The target is Ribonuclease A-domain domain-containing protein from Pseudocrenilabrinae, possibly a single domain of it.

Target sequence: MKVQCACLLLLSAAVLSQTYKDFKRKHILPRKGSHDCNNMMINVNDINQCKSINTFMKDKVTLVVALCSTNKKGFVTHKFDVIDCIMISSKPCLYQMLTLRKNKRIKCENGLPVHLEA

Starting minibinder: QLADPADVRAAMAELASYPDDPFLQQILRFIRENRGRISARLLRIIEIIIEVYLENYRQDGAEASVTFNLD

In silico complex, binder last:
């Protein structure tokens, strides 16, 4: 019983950590390198994928996490400065950058951001 | 290869129909300032951005900015 409970806790923590890591990869602007949509979308797209629109938040990840710390489960809406990468070609995948300030709704689980609503 | 002047005029007319939208007026100004230098490829990108903006962002009151590159 104690070993099975510890394994389930470790598995759920690992899933949450991976989901948060995926959120950061997809939606937090990289701290290094040029902020070029064509380069940034390489890390977001799967093999043979051209995602049509992807939002990167320019705000620091610490701010985004802080929003989920107060609302540990559920949704939080906040106005962010964002870059939207908008597909202009699918073969090859090419993107136009659009800079915006708009409300985005974030899903929080256990105090961490895990999903950015479109 | 330069954009067809008729297509450039059509894009400008559409943008002029939104006189109160600062983002669309920024694009109109860009086209006016670079008339005769806009490639067919660049005009296609501008048309996509106008369509996406009108469909997704204008209704939300988003403040938007874009930079286009002449080729």
């Amino acid at each position: 019983m104690k070993v099975q409970c510890a394994c389930l806790l470790l598995l759920s923590a690992a899933v949450l950590s991976q989901t948060y890591k995926d959120f950061k990869r997809k939606h937090i602007l990289p701290r290094k390198g040029s902020h070029d949509c064509n380069n940034m979308m390489i890390n977001v797209n799967d093999i043979n994928q051209c995602k049509s629109i992807n939002t990167f938040m320019k705000d620091k990840v610490t701010l985004v996490v802080a929003l989920c710390s107060t609302n540990k489960k559920g949704f939080v809406t906040h106005k962010f400065d964002v870059i939207d990468c908008i597909m202009i070609s699918s073969k090859p995948c090419l993107y136009q950058m659009l800079t915006l300030r708009k409300n985005k709704r974030i899903k929080c689980e256990n105090g961490l951001p895990v999903h950015l609503e479109a | 290869q330069l954009a067809d002047p008729a297509d450039v005029r059509a894009a400008m007319a559409e943008l002029a129909s939104y006189p109160d939208d600062p983002f669309l007026q920024q694009i109109l100004r860009f086209i006016r300032e670079n008339r005769g230098r806009i490639s067919a490829r660049l005009l296609r990108i501008i048309e996509i951005i106008i369509e996406v903006y009108l469909e997704n962002y204008r209704q939300d009151g988003a403040e938007a900015s874009v930079t286009f590159n002449l080729d």

Every structure and effect described here is predicted, with no binding measurements behind it.

The first mutant, I45->R, is a better predicted binder than the start. In the binder's third helix, I45 rests against the target's I88 and Q96. Arginine keeps both contacts and adds a hydrogen bond to Q96, so the gain probably comes from pairing a long, greasy stem with a polar tip. This mutant becomes the incumbent, the best design so far and the base for further swaps.

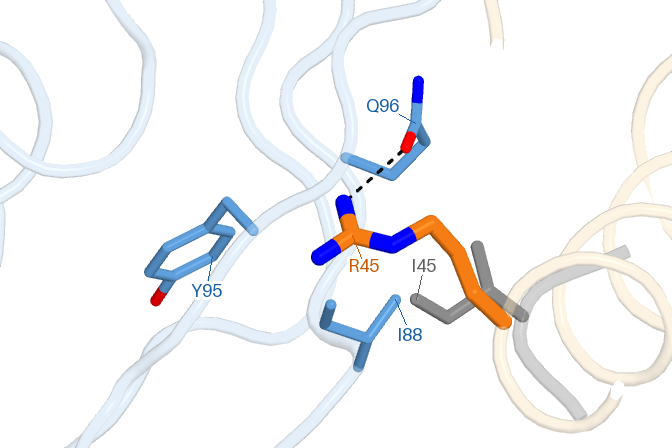
The I45->R swap beside target I88, Y95 and Q96, with the old side chain gray, the new one orange and target residues blue. These views use one predicted model apiece and draw its polar contacts as dashes; only those that persist from model to model count as bonds in the text.

With R45->M/E63->F/A64->L/S65->T, predicted binding is far weaker. Methionine lacks the polar tip that bonds to target Q96. The other swaps fall in the binder's C-terminal loop, where E63 and S65 make backbone-to-backbone hydrogen bonds with target R101 and T99. The mutant cannot be placed reliably on the target, and no single swap can be blamed.

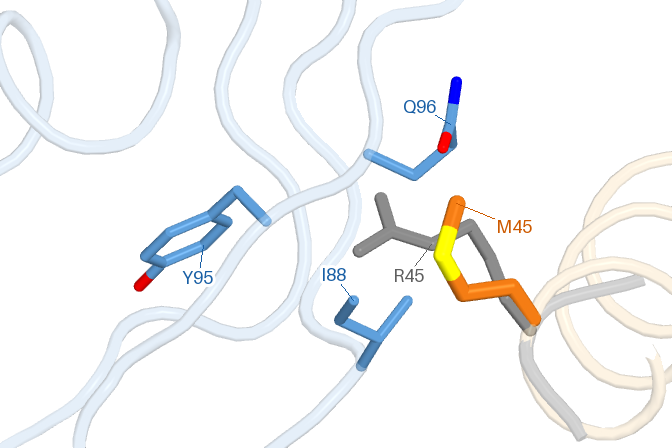
R45->M near target I88, Y95 and Q96, with the mutant overlaid on the incumbent's pose.

R45->L/N56->E/S65->N/F68->H is predicted to diminish binding greatly. Leucine cannot supply arginine's hydrogen bond, and histidine puts a smaller, more polar ring where F68 lies against target Q96. Weaker contact around Q96 is plausible, but the new complex is too uncertain to confirm it.

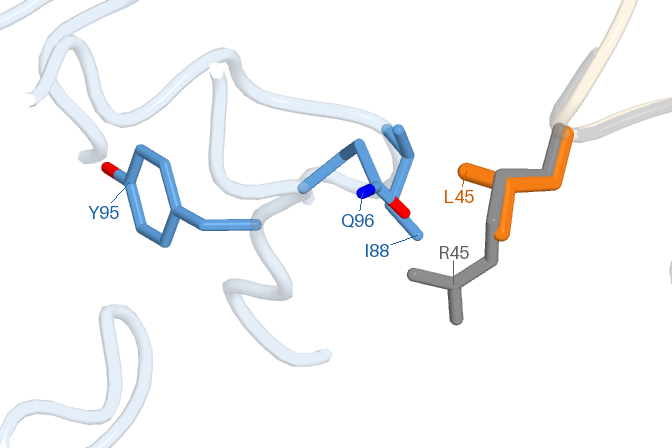
R45->L superimposed on the incumbent's pose, with target I88, Y95 and Q96.

For F23->M/D60->N/S65->E/F68->I, predicted binding is sharply reduced. The swaps remove aromatic rings that meet target L98 and Q96, neutralize a charge near target K102, and add one beside target T99. Any of these could matter, and no dependable binding mode emerges.

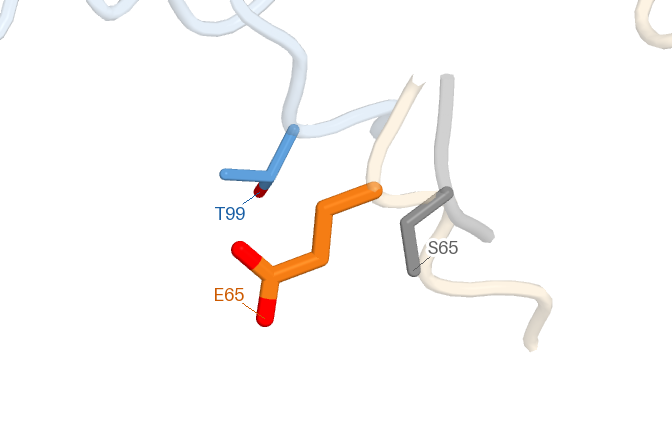
S65->E alongside target T99.

Y57->L/S65->R/V66->W/T67->S is a much poorer predicted binder. In the incumbent, Y57 reaches from the third helix to hydrogen-bond with target D84 while its ring lies against I86, L98 and L100. Leucine offers neither the hydroxyl nor the broad ring. That loss is a suspect, but so is the extra bulk in the loop, and the mutant's placement is unresolved.

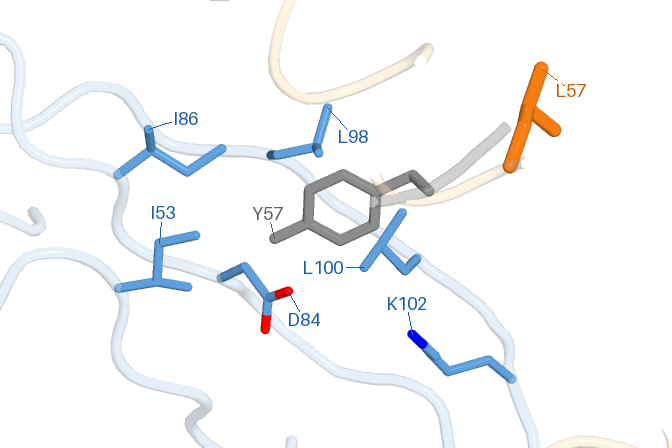
Y57->L overlaid on the incumbent's pose, among target I53, D84, I86, L98, L100 and K102.

Next comes E55->N, and predicted binding is improved. Neither glutamate nor asparagine holds a steady contact with the target from this third-helix position, so the contacts do not explain the gain. The mutant takes over as incumbent, carrying both R45 and N55.

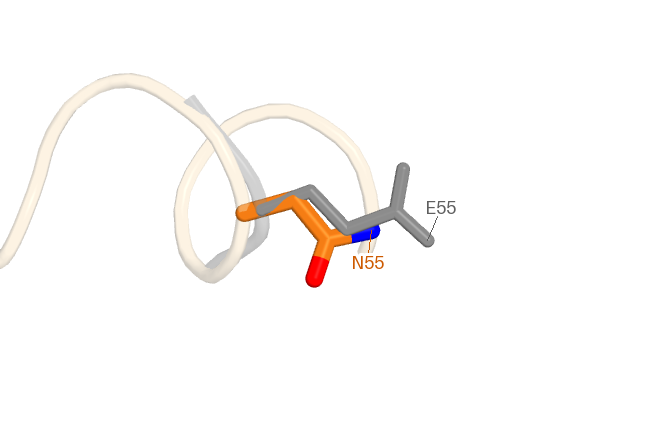
E55->N, with no target residue close enough to draw.

The combination I48->M/I49->N/S65->Q/V66->I is predicted to be strongly deleterious. Binder I48 normally covers target I88, and binder I49 sits against target I86 and Q96. A polar asparagine seems ill suited to that largely hydrophobic patch, although the accompanying swaps and an unreliable modelled complex leave the cause open.

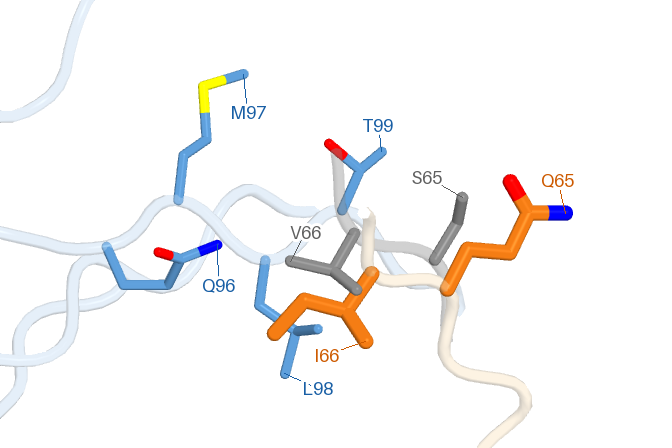
V66->I and S65->Q next to target Q96, M97, L98 and T99.

V52->A/Y57->W/V66->R/F68->L leaves predicted binding far weaker. Alanine shortens the side chain that meets target I86, tryptophan lacks the hydroxyl available to target D84, and arginine brings a charge to the loop's contact with target Q96 and L98. With no trustworthy arrangement for the mutant, these remain possible causes only.

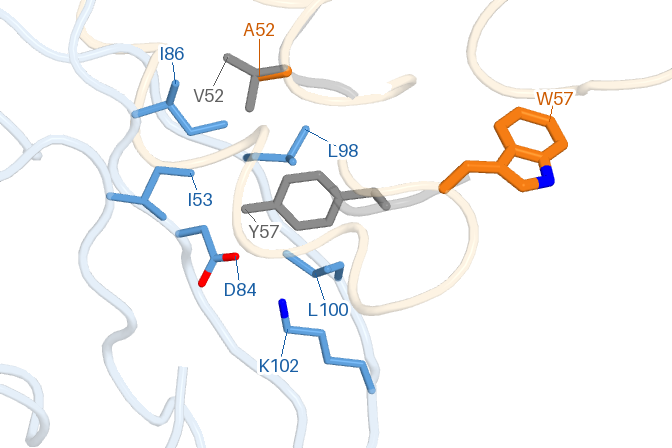
Y57->W and V52->A on the incumbent's pose, with target I53, D84, I86, L98, L100 and K102.

The single swap T67->V reduces predicted binding. Valine trades threonine's hydroxyl for a methyl group, and the backbone hydrogen bond to target Q96 survives. Elsewhere, binder A64 settles against target L100 while binder Y57 loses contact with target I86. A small shift in how the binder sits may account for the cost.

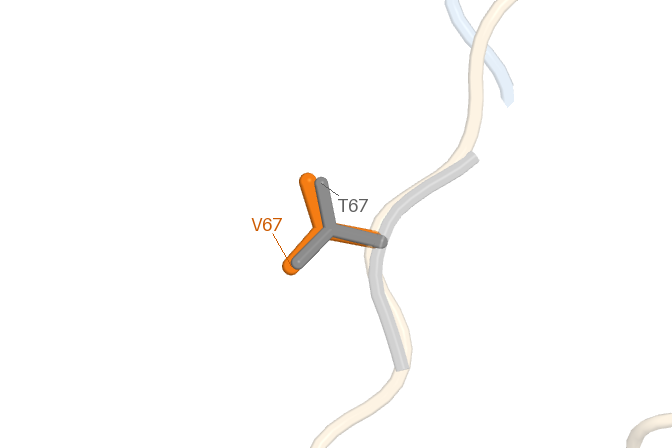
T67->V, with no target residue in drawing range.

With E63->D, predicted binding is greatly reduced. Aspartate keeps the negative charge on a shorter side chain, and the backbone hydrogen bond with target R101 remains. Nothing in the contacts accounts for so large a drop.

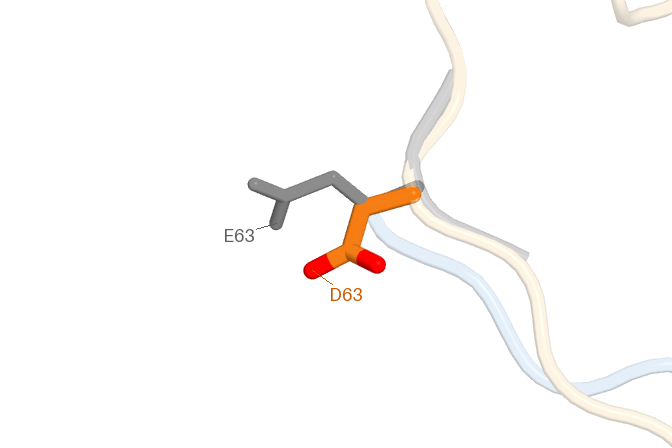
E63->D, with no target residue near enough to show.

At the same position, E63->L is also a far poorer predicted binder. This time the charge goes, yet the backbone bond to target R101 again persists. This incumbent prefers glutamate to either replacement, for reasons the contacts do not reveal.

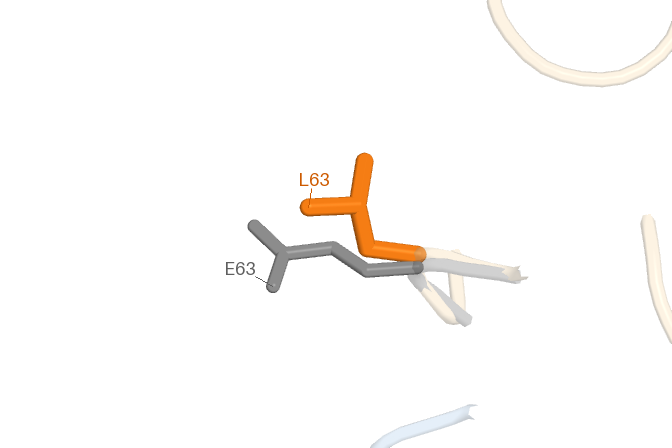
E63->L, without any target residue close enough to include.

I49->T/S65->Q/V66->W/F68->E is predicted to diminish binding severely. Binder I49, V66 and F68 all lean on target Q96, and they become smaller, bulkier and charged, respectively. Disrupting that nonpolar cluster is a reasonable explanation, though the mutant has no well-defined position on the target to inspect.

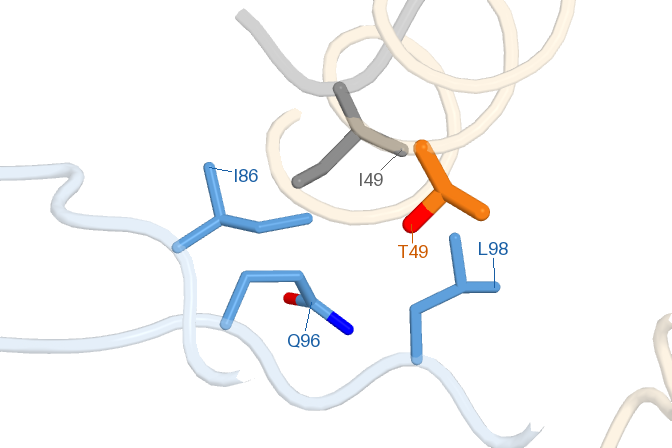
I49->T beside target I86, Q96 and L98.

Y18->D/N56->R/A64->V/N69->P is predicted to boost binding. On the third helix, R56 lies against target I53, which asparagine only grazes. In the loop, V64 makes firm contact with target L98, where alanine merely brushes L98, T99 and L100. Binder P69 now skims target Q96, position 18 still has no steady partner, and binder F23 loses its contact with L98. Fuller packing at 56 and 64 is a likely source of the gain, but the swaps are not separated here. All four pass into the new incumbent.

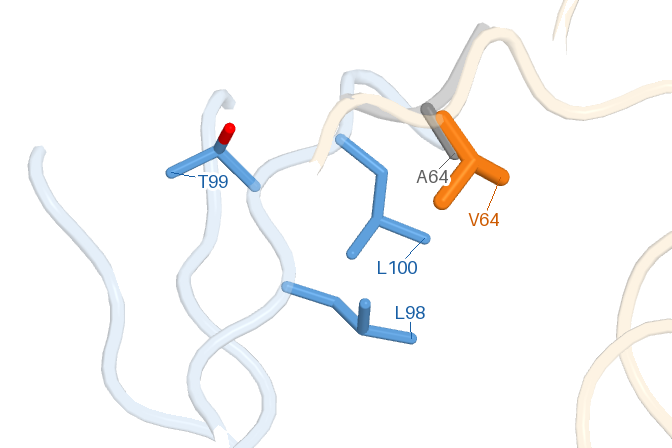
A64->V with target L98, T99 and L100.

On this background E63->D is tried again, and predicted binding is essentially unchanged. Glutamate now makes only glancing contact with target T99, L100 and R101, as does aspartate. Position 63 may matter less once its backbone no longer bonds to R101, a reminder that a swap's effect depends on the surrounding design. The incumbent keeps E63.

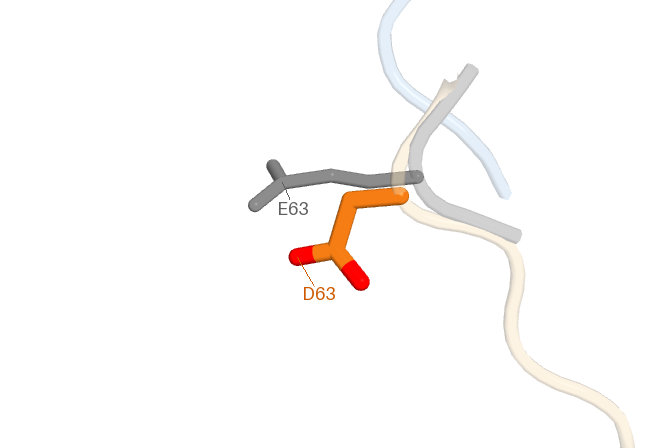
E63->D, with no target residue within drawing distance.

E51->G is predicted to be about neutral. Neither residue engages the target steadily from this spot in the third helix. Glycine often destabilizes helices, but no clear penalty appears here, and the swap is not carried forward.

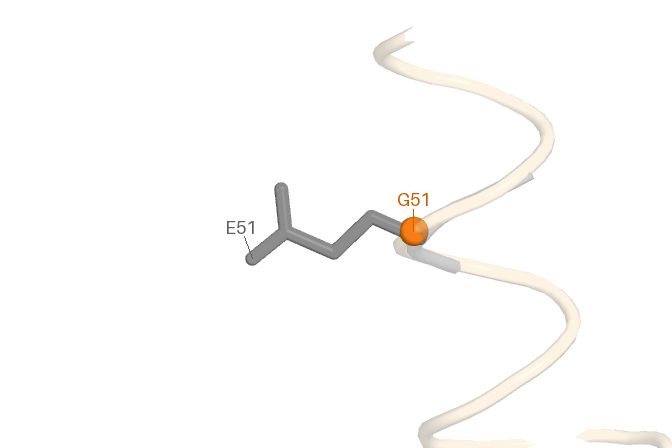
E51->G, with no target residue near enough to appear.

Predicted binding is much weaker for I38->L/L54->N/V64->A/D71->N. Alanine at 64 contacts target L100 in place of L98, and the salt bridge between binder D60 and target K102 disappears. The other swapped positions have no lasting target contact before or after, though they could affect the binder's own fold.

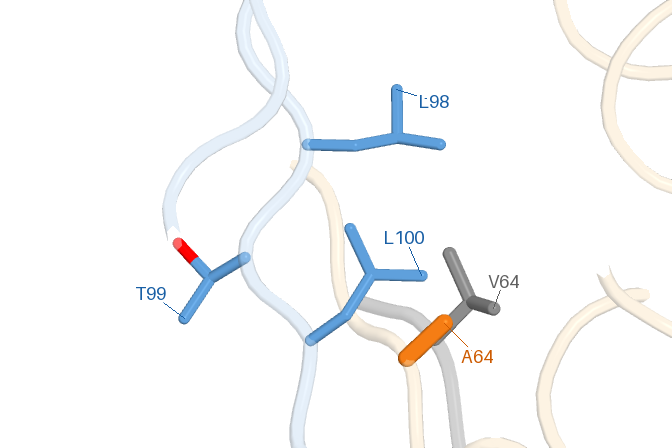
V64->A near target L98, T99 and L100.

R56->N/V64->A/T67->E/L70->D is predicted to be highly deleterious. Asparagine at 56 scarcely reaches target I53, position 64 again trades target L98 for L100, and binder D60 again loses its salt bridge to target K102. Binder E67 retains the backbone bond to target Q96, and position 70 has no steady contact either way. The repeated pattern casts suspicion on V64->A without isolating it.

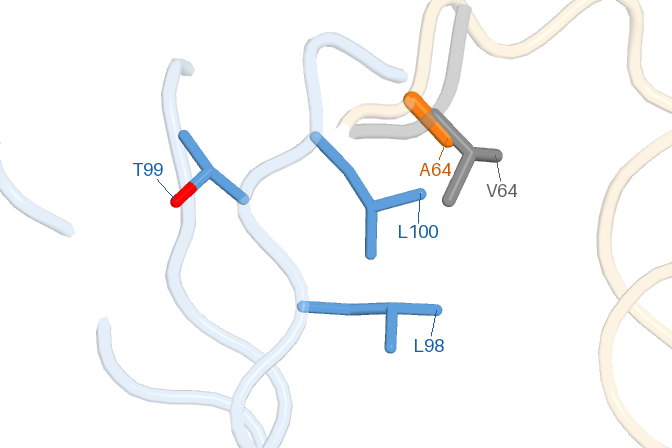
V64->A in this mutant, shown with target L98, T99 and L100.

Taken alone, T67->E leaves predicted binding about the same. The hydrogen bond to target Q96 uses the binder's backbone, so glutamate preserves it. This suggests that the previous drop owes more to the other swaps. Still, valine keeps the same bond and fares worse on an earlier incumbent, so the side chain is not always irrelevant. T67 stays.

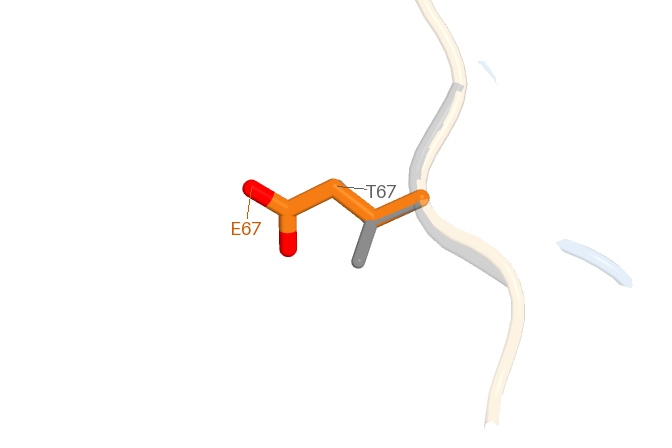
T67->E, with no target residue close enough to display.

V64->S makes a far poorer predicted binder. A small polar side chain replaces the branched hydrocarbon resting on target L98, and the binder can no longer be positioned with confidence. As a lone swap, this shows that position 64 matters to the prediction, probably through hydrophobic contact with the target's leucines.

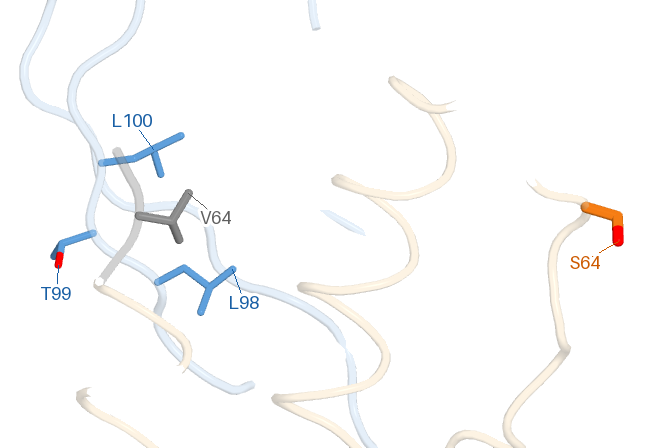
V64->S laid over the incumbent's pose, with target L98, T99 and L100.

The best design overall carries Y18->D/I45->R/E55->N/N56->R/A64->V/N69->P. Its predicted binding is far stronger than that of the start, and its interface is modelled with confidence.

Final sequence: QLADPADVRAAMAELASDPDDPFLQQILRFIRENRGRISARLLRRIEIIIEVYLNRYRQDGAEVSVTFPLD

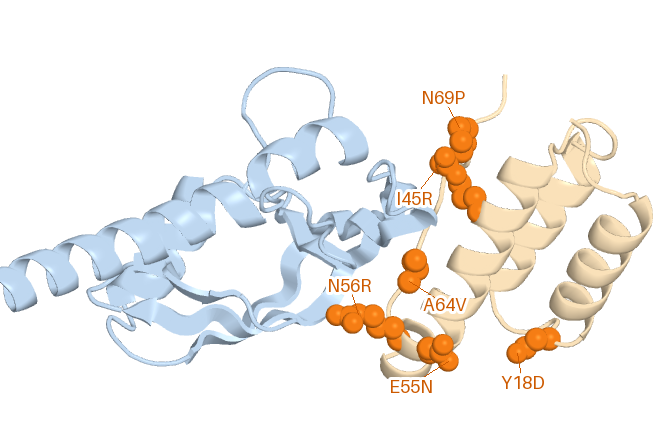
The whole final complex, with the target pale blue, the binder pale orange and side chains that differ from the start as orange spheres.

For this target, the predictions favor hydrophobic cover over its strands, supported by well-placed polar groups. On the binder's third helix, that means aliphatic I48, I49 and V52 over target I88 and I86, and tyrosine at 57 to bond with target D84 while contacting I86, L98 and L100. Arginine at 45 combines packing with a hydrogen bond to target Q96. A long side chain at 56 reaches target I53, and an acidic one at 60 pairs with target K102. Of these helix positions, only 45 is tested by itself.

In the binder's C-terminal loop, the predictions favor valine at 64 against target L98, nonpolar V66 and F68 around target Q96, and backbone hydrogen bonds from 65 and 67 to target T99 and Q96. They argue against serine, and probably alanine, at 64, against valine at 67, and against replacing several established contact residues at once. Glutamate is the safest of the residues tried at 63, and asparagine is favored over glutamate at 55 even without a steady target contact.